# Nanobody designs against a Mycena Smr domain-containing protein

The target is an Smr domain-containing protein from Mycena, possibly just one domain of it: MCTSAHEAHNLRKKDGEIDVHGLFVPEAIKKVTTALQTAILDGRKDLRVIVGKGLHSKDNRPRLRPEIMKEMERQNIPCHIHASNAGVLILTVPS

The starting nanobody, numbered sequentially along its chain like the target, is: DVQLVESGGGLVNPGGSLRLSCAASGRTSGILIMGWFRQAPGKEREFVVAIFKGKLTLDAVSLEGRFTISRDNAKNTVYLQINSLRPEDTAVYYCASTSEVVDDDSITPSDFDYWGQGTLVTVSS

The predicted pose of the binder on its target:
Amino acid sequence: MCTSAHEAHNLRKKDGEIDVHGLFVPEAIKKVTTALQTAILDGRKDLRVIVGKGLHSKDNRPRLRPEIMKEMERQNIPCHIHASNAGVLILTVPS
Amino acid sequence: DVQLVESGGGLVNPGGSLRLSCAASGRTSGILIMGWFRQAPGKEREFVVAIFKGKLTLDAVSLEGRFTISRDNAKNTVYLQINSLRPEDTAVYYCASTSEVVDDDSITPSDFDYWGQGTLVTVSS
């Protein structure tokens, strides 16, 4: 399908996916942590986290991708960058 | 129907460490989150740290990671490890539990169903 959903491409969230791009790091971590609670209860295997390109952080703020990966390591939650989209993290949901 | 009993409070020196325990009994199978709040003299009860189903830690960001929660799978017990103690950590520490998911952005005492009686931690100045 050609996506005349260009205008809607930010309006829908896929199951097992959360979008935190543009958030400050503390807010993003909180959103991810809340999503993980739901993912655990739902028995999901993976959670996809959209962090965005993050090529340059504004005003020298930390980039979301490395800070979220650091938090997932602290939580012992396996986390890797999507193979074909560096703006997406794949988290292995604990069971 | 859940009873929570804290222990491990006491007087400690600045820079020291302390481990608090919270044993849960009763109908514990419904517990989804167990965690810790604290209340310093003259202040409101504030969230410290919690653990969701023994698998995911929910932290208060302002505490800089000095507070670590863990669970003993065999004993229905959670522990709060407090490191690098400071005088401002002096408070009554409360264990709490709930059967519902909490929004990590706004964890408050009203999110929790059951409470222990509290254990006093005093850090000498």

All structures and binding effects described here are computed predictions, not measurements.

## 1. Asp104→Leu

Let's talk about Asp104→Leu. It is predicted to hurt binding badly. In the starting design, our first template, this CDR3 aspartate lies against the target's Lys30 and Thr33, and its backbone hydrogen-bonds to Thr34. With leucine, the nanobody cannot be placed reliably on the target. The old contacts don't explain that, since leucine could in principle make the same backbone bond.

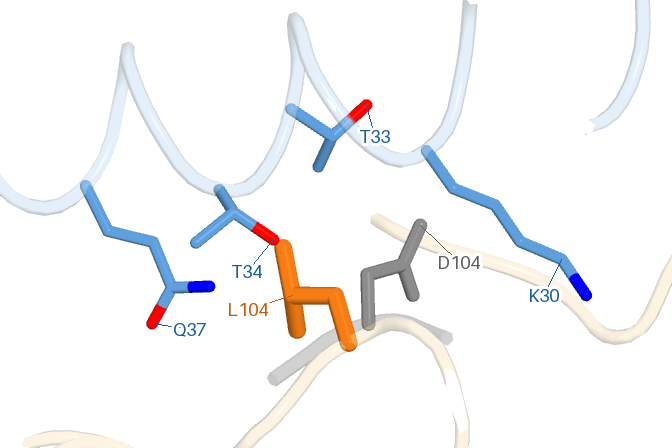
Asp104→Leu laid onto the template's pose near target Lys30, Thr33, Thr34 and Gln37, with the old side chain gray, the new one orange and target residues blue. Throughout, dashed lines are the polar contacts of just the one model drawn; a bond that most other predictions lack is treated as absent in the text.

## 2. Phe52→Tyr

For Phe52→Tyr, the predicted effect on binding is strongly unfavorable. Phe52, in CDR2, rests on Gln37, Ile40 and Leu41 of a target helix, a largely nonpolar patch that suits a phenyl ring. Tyrosine only adds a hydroxyl, yet no dependable complex emerges. Perhaps that group has neither room nor a hydrogen-bonding partner.

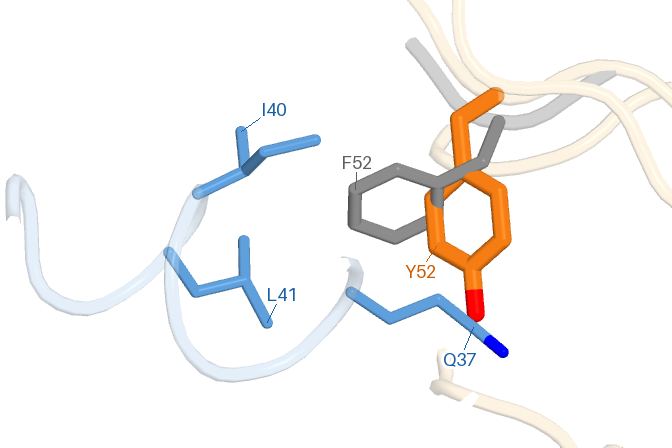
Phe52→Tyr laid onto the template's pose, with target Gln37, Ile40 and Leu41.

## 3. Val102→Ile

As a result of Val102→Ile, predicted affinity falls sharply. This CDR3 valine hydrogen-bonds to the target's Gln37 through its backbone, while the isoleucine design has no well-defined binding mode. An extra methylene might disturb the loop that presents the bond, but the contacts give no direct explanation.

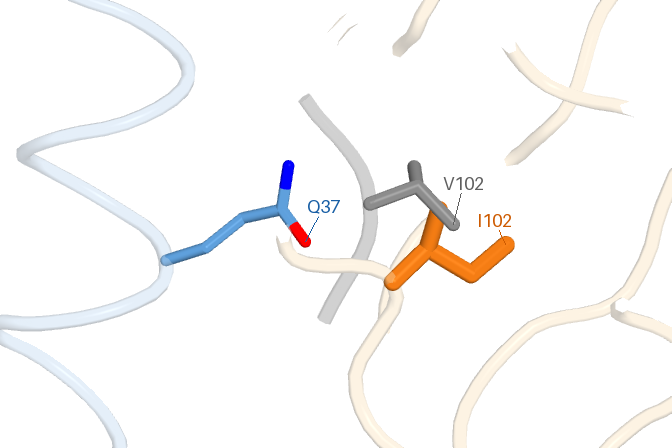
Val102→Ile beside target Gln37.

## 4. Leu56→Phe

Now consider Leu56→Phe. It is expected to weaken binding severely. Leu56, in CDR2, nestles among the target's Thr33, Leu36, Gln37 and Ile40, on successive helical turns. Phenylalanine is also hydrophobic, but it leaves the complex uncertain. I suspect a flat, rigid ring cannot fit where the branched leucine does.

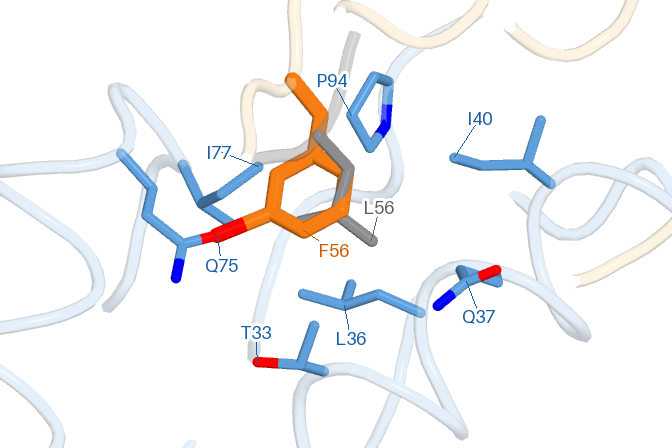
Leu56→Phe with target residues including Thr33, Leu36, Gln37 and Ile40.

## 5. Lys55→Arg

The computed effect of Lys55→Arg is a large loss of binding. This CDR2 lysine lies along Pro94 and Ser95 at the target's C-terminal end and hydrogen-bonds to the Ser95 backbone. Arginine keeps the charge but gives no credible placement. Its broader guanidinium group may not suit the geometry of lysine's bond.

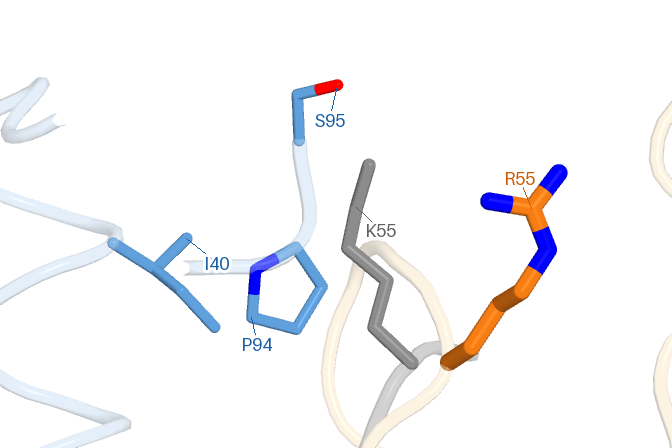
Lys55→Arg near target Ile40, Pro94 and Ser95.

## 6. Phe52→Leu

With Phe52→Leu, modelled affinity drops steeply. The nanobody loses the ring that spans the target's Gln37, Ile40 and Leu41, and no longer settles into a clear position. Leucine is nonpolar but covers less surface, which suggests that hydrophobicity alone is insufficient here.

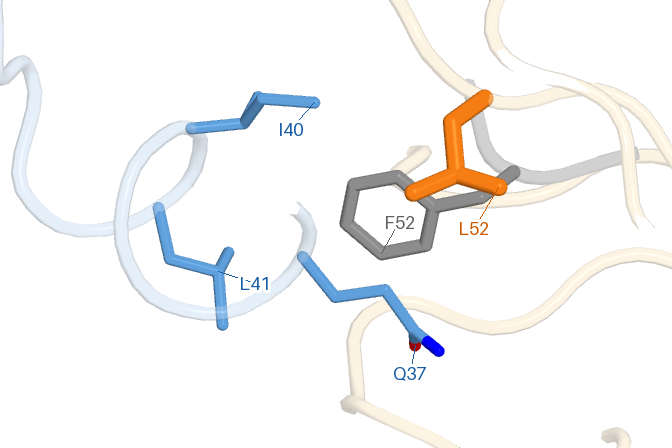
Phe52→Leu facing target Gln37, Ile40 and Leu41.

## 7. Leu32→Val

Let's turn to Leu32→Val. It is predicted to do serious harm to binding. Leu32, in CDR1, makes a hydrophobic contact with the target's Leu41, and with valine the docking becomes unreliable. The shorter side chain may fail to reach, or its branching next to the backbone may alter the loop.

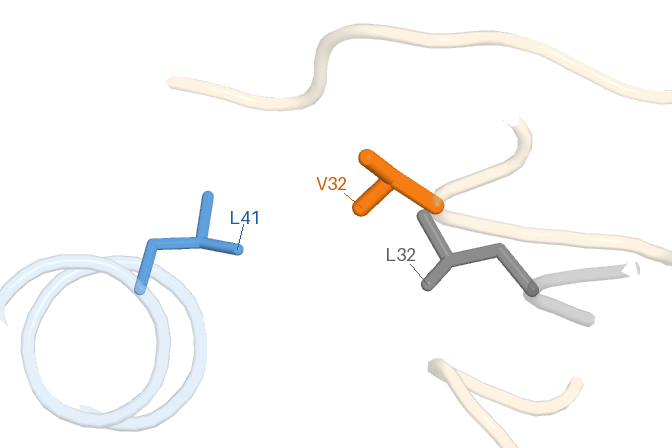
Leu32→Val opposite target Leu41.

## 8. Ile33→Thr

Ile33→Thr has a favorable predicted effect on binding. The CDR1 isoleucine only grazes the target's Gln37, and the threonine makes no persistent contact with the target, so direct contacts don't account for the gain. A smaller, more polar residue may let the neighboring loops sit differently. This design becomes the template.

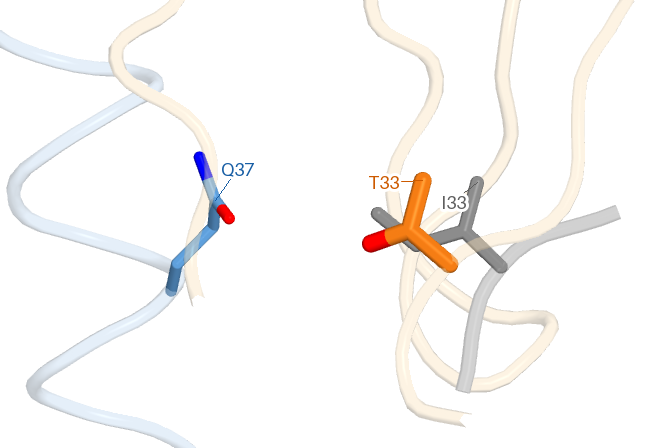
Ile33→Thr in the nanobody, with target Gln37.

## 9. Phe52→Ala

As a result of Phe52→Ala, expected affinity decreases greatly. In the new template, Phe52 still covers the target's Gln37, Ile40 and Leu41. Alanine cuts it back to a methyl group, and no convincing complex forms. Most likely the nanobody has lost packing it depends on.

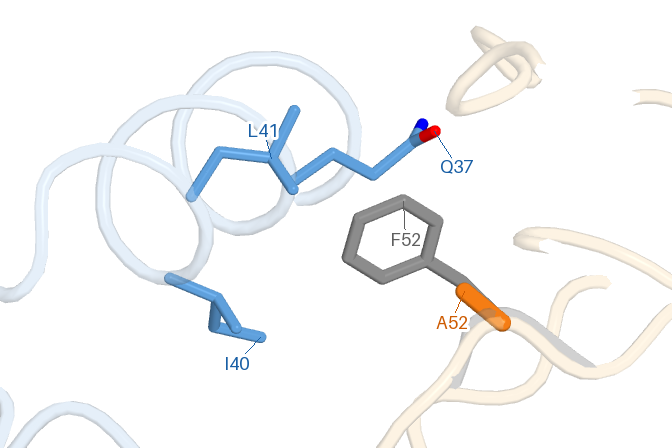
Phe52→Ala laid onto the template's pose, with target Gln37, Ile40 and Leu41.

## 10. Leu56→His

Take Leu56→His next. It is predicted to impair binding heavily. In this template, Leu56 sits against the target's Thr33 and Leu36, whereas the histidine design has no trustworthy orientation. Like phenylalanine, histidine brings a flat ring, this time a polar one. Both results point toward a site that prefers an aliphatic shape.

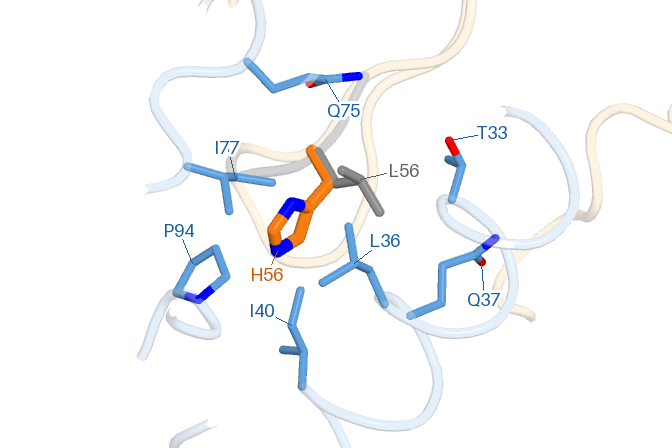
Leu56→His laid onto the template's pose, with target residues including Thr33, Leu36, Gln37 and Ile40.

## 11. Leu32→Asn

For Leu32→Asn, the modelled effect is very unfavorable. Asparagine is roughly leucine's shape, but it offers an amide to the target's nonpolar Leu41, and the binding mode becomes uncertain. Taken with valine, this suggests that the position needs both reach and hydrophobic character.

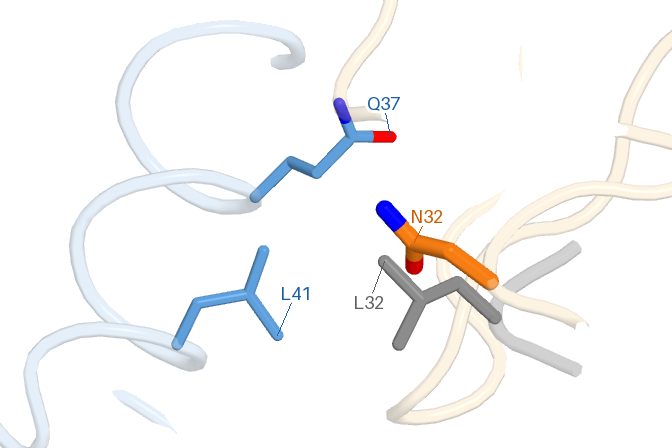
Leu32→Asn near target Gln37 and Leu41.

## 12. Asp104→Gly

After Asp104→Gly, predicted affinity holds about level. In this template, Asp104 touches the target's Lys30 and Thr33, forms a salt bridge with Lys30, and makes backbone hydrogen bonds to Lys30 and Thr34. Glycine keeps only a faint contact with Thr34. Apparently the aspartate contributes little overall, perhaps because an exposed salt bridge barely repays the cost of displacing water. The template keeps Asp104.

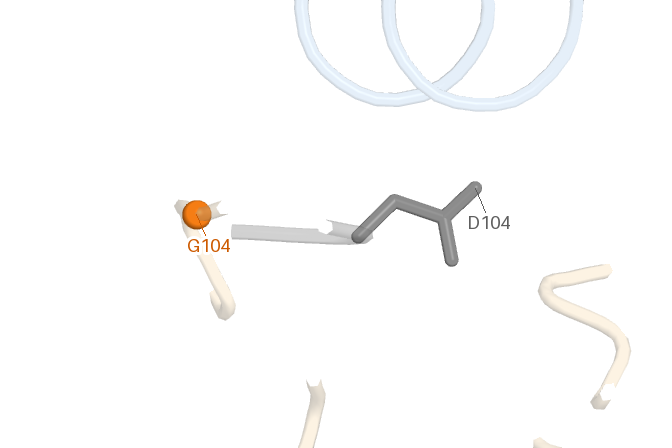
Asp104→Gly with the previous nanobody laid onto the new pose, and no target residue close enough to be drawn.

## 13. Phe52→Met

Let's look at Phe52→Met. It is expected to cost a great deal of binding. Methionine is long and nonpolar, but with it in place of the ring on the target's Gln37, Ile40 and Leu41, the nanobody finds no reliable seat. A flexible chain probably cannot reproduce that broad, rigid face.

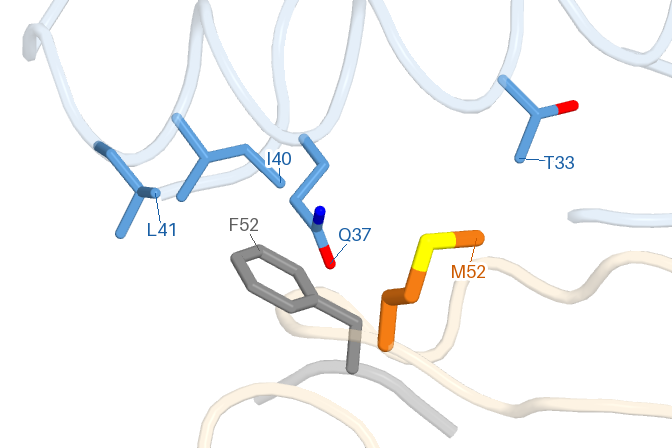
Phe52→Met with target Thr33, Gln37, Ile40 and Leu41.

## 14. Leu58→Ser

The predicted effect of Leu58→Ser is severely unfavorable. This CDR2 leucine touches the target's Gln37 in the starting design and Thr33 in the current template. With serine, the complex is poorly defined. A small polar group presumably cannot cover the helix surface as leucine does.

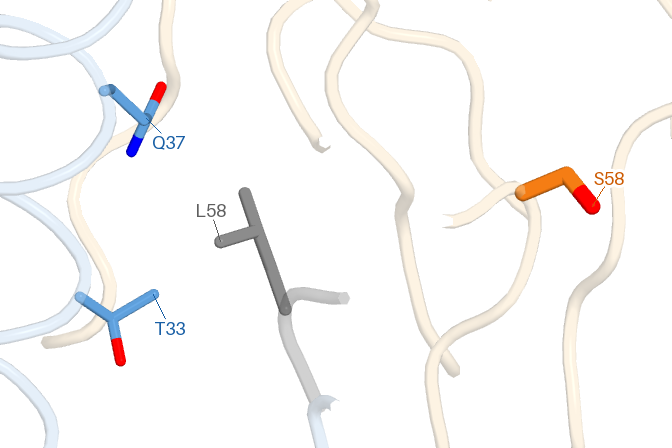
Leu58→Ser laid onto the template's pose, near target Thr33 and Gln37.

## 15. Val101→Arg

As a result of Val101→Arg, computed affinity declines steeply. Val101, in CDR3, leans against the target's Gln37, and the arginine design cannot be docked with any certainty. With nanobody residues 52 and 102 also meeting that glutamine, there may be little space for a long, charged side chain.

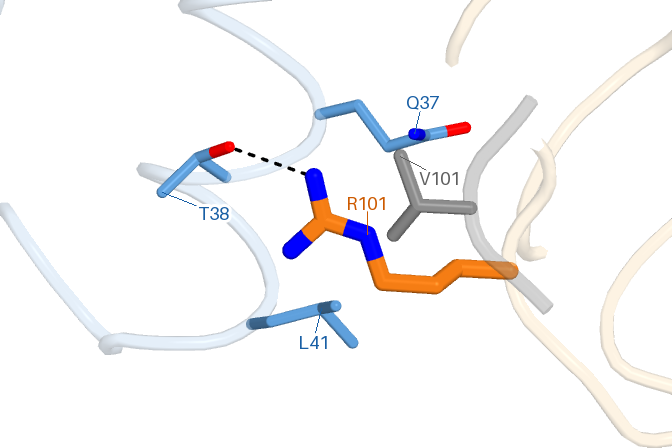
Val101→Arg near target Gln37, Thr38 and Leu41.

## 16. Phe52→Ser

Consider Phe52→Ser. It is predicted to damage binding badly. Serine gives up the ring's contact with the target's Gln37, Ile40 and Leu41 and adds polarity, leaving no believable arrangement of the two chains. Together with tyrosine, leucine, alanine and methionine, it suggests that this patch selects for phenylalanine's particular size, shape and nonpolar character.

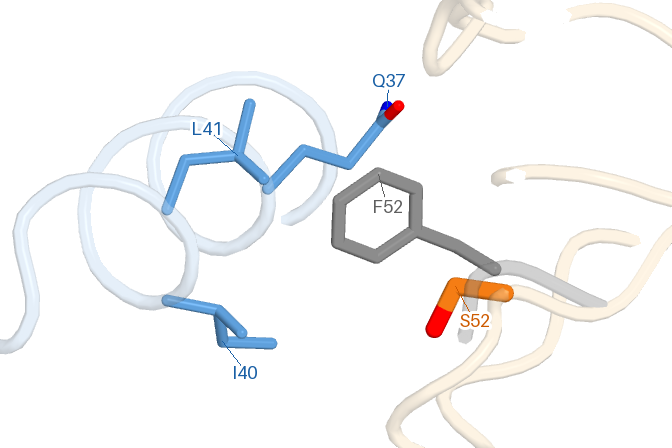
Phe52→Ser laid onto the template's pose, with target Gln37, Ile40 and Leu41.

## 17. Asp104→Leu

On the template carrying Ile33→Thr, the predicted effect of Asp104→Leu is favorable, and the substitution is kept. Leucine gives up the salt bridge and backbone bond to the target's Lys30, but still lies against Lys30 and Thr33 and retains the backbone bond to Thr34. Elsewhere, the nanobody's Leu58 regains contact with target Gln37, while its Lys55 loses contact with Pro94.

Leucine may suit the hydrocarbon stem of Lys30 and the methyl group of the target's Thr33. Yet the same substitution is predicted to be very harmful in design 1, and the templates differ only at nanobody position 33. Any benefit therefore seems to depend on that threonine, though the contacts don't show why.

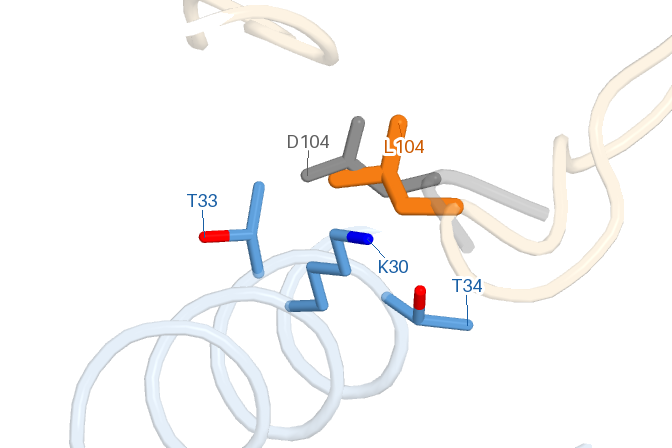
Asp104→Leu with target Lys30, Thr33 and Thr34.

## What this target wants from a binder

The best design overall is design 17, which carries Ile33→Thr + Asp104→Leu. It is predicted to bind far better than the starting nanobody, with moderate confidence in the modelled interface.

Its sequence is: DVQLVESGGGLVNPGGSLRLSCAASGRTSGILTMGWFRQAPGKEREFVVAIFKGKLTLDAVSLEGRFTISRDNAKNTVYLQINSLRPEDTAVYYCASTSEVVDLDSITPSDFDYWGQGTLVTVSS

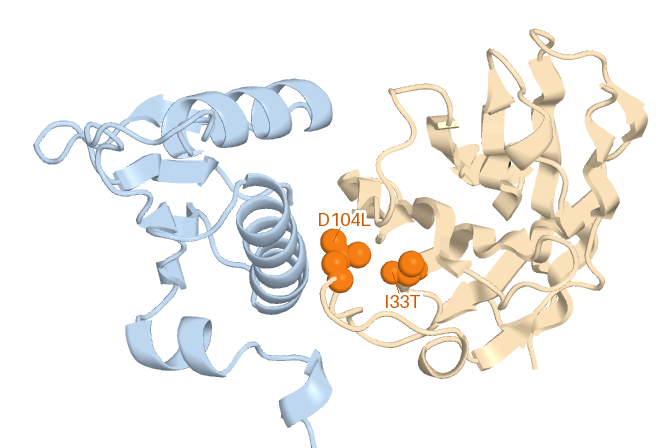
The final complex, with the target pale blue, the nanobody pale orange and the substituted side chains Thr33 and Leu104 as orange spheres.

The predictions favor close, mostly nonpolar contact along the target helix from Lys30 to Leu41, centered on Gln37. In the nanobody, that means phenylalanine at 52 over target Gln37, Ile40 and Leu41, and leucine at 56 against target Thr33, Leu36 and Gln37. Leucines at 32 and 58 meet Leu41 and Gln37 respectively. In CDR3, compact valines are preferred at 101 and 102, the first touching Gln37 and the second bonding to it through the backbone.

Around this core, the predictions favor lysine over arginine at nanobody position 55, where it bonds to the target's Ser95 backbone. The nanobody's Lys53 touches Ile40, its Thr57 backbone bonds to Gln75, and its Asp59 forms a salt bridge with Arg74 while lying near the like-charged Glu71. Those positions are never varied, so their importance is untested.

The predicted gains come from the margins: threonine at nanobody position 33, and then leucine at 104, where an acidic partner for target Lys30 appears dispensable. The predictions argue against leucine at 104 while isoleucine remains at 33. They also disfavor rings at 56, smaller or polar residues at 32 and 58, extra bulk at 101 and 102, and every replacement tried for Phe52. Even conservative substitutions in this core carry a large predicted cost.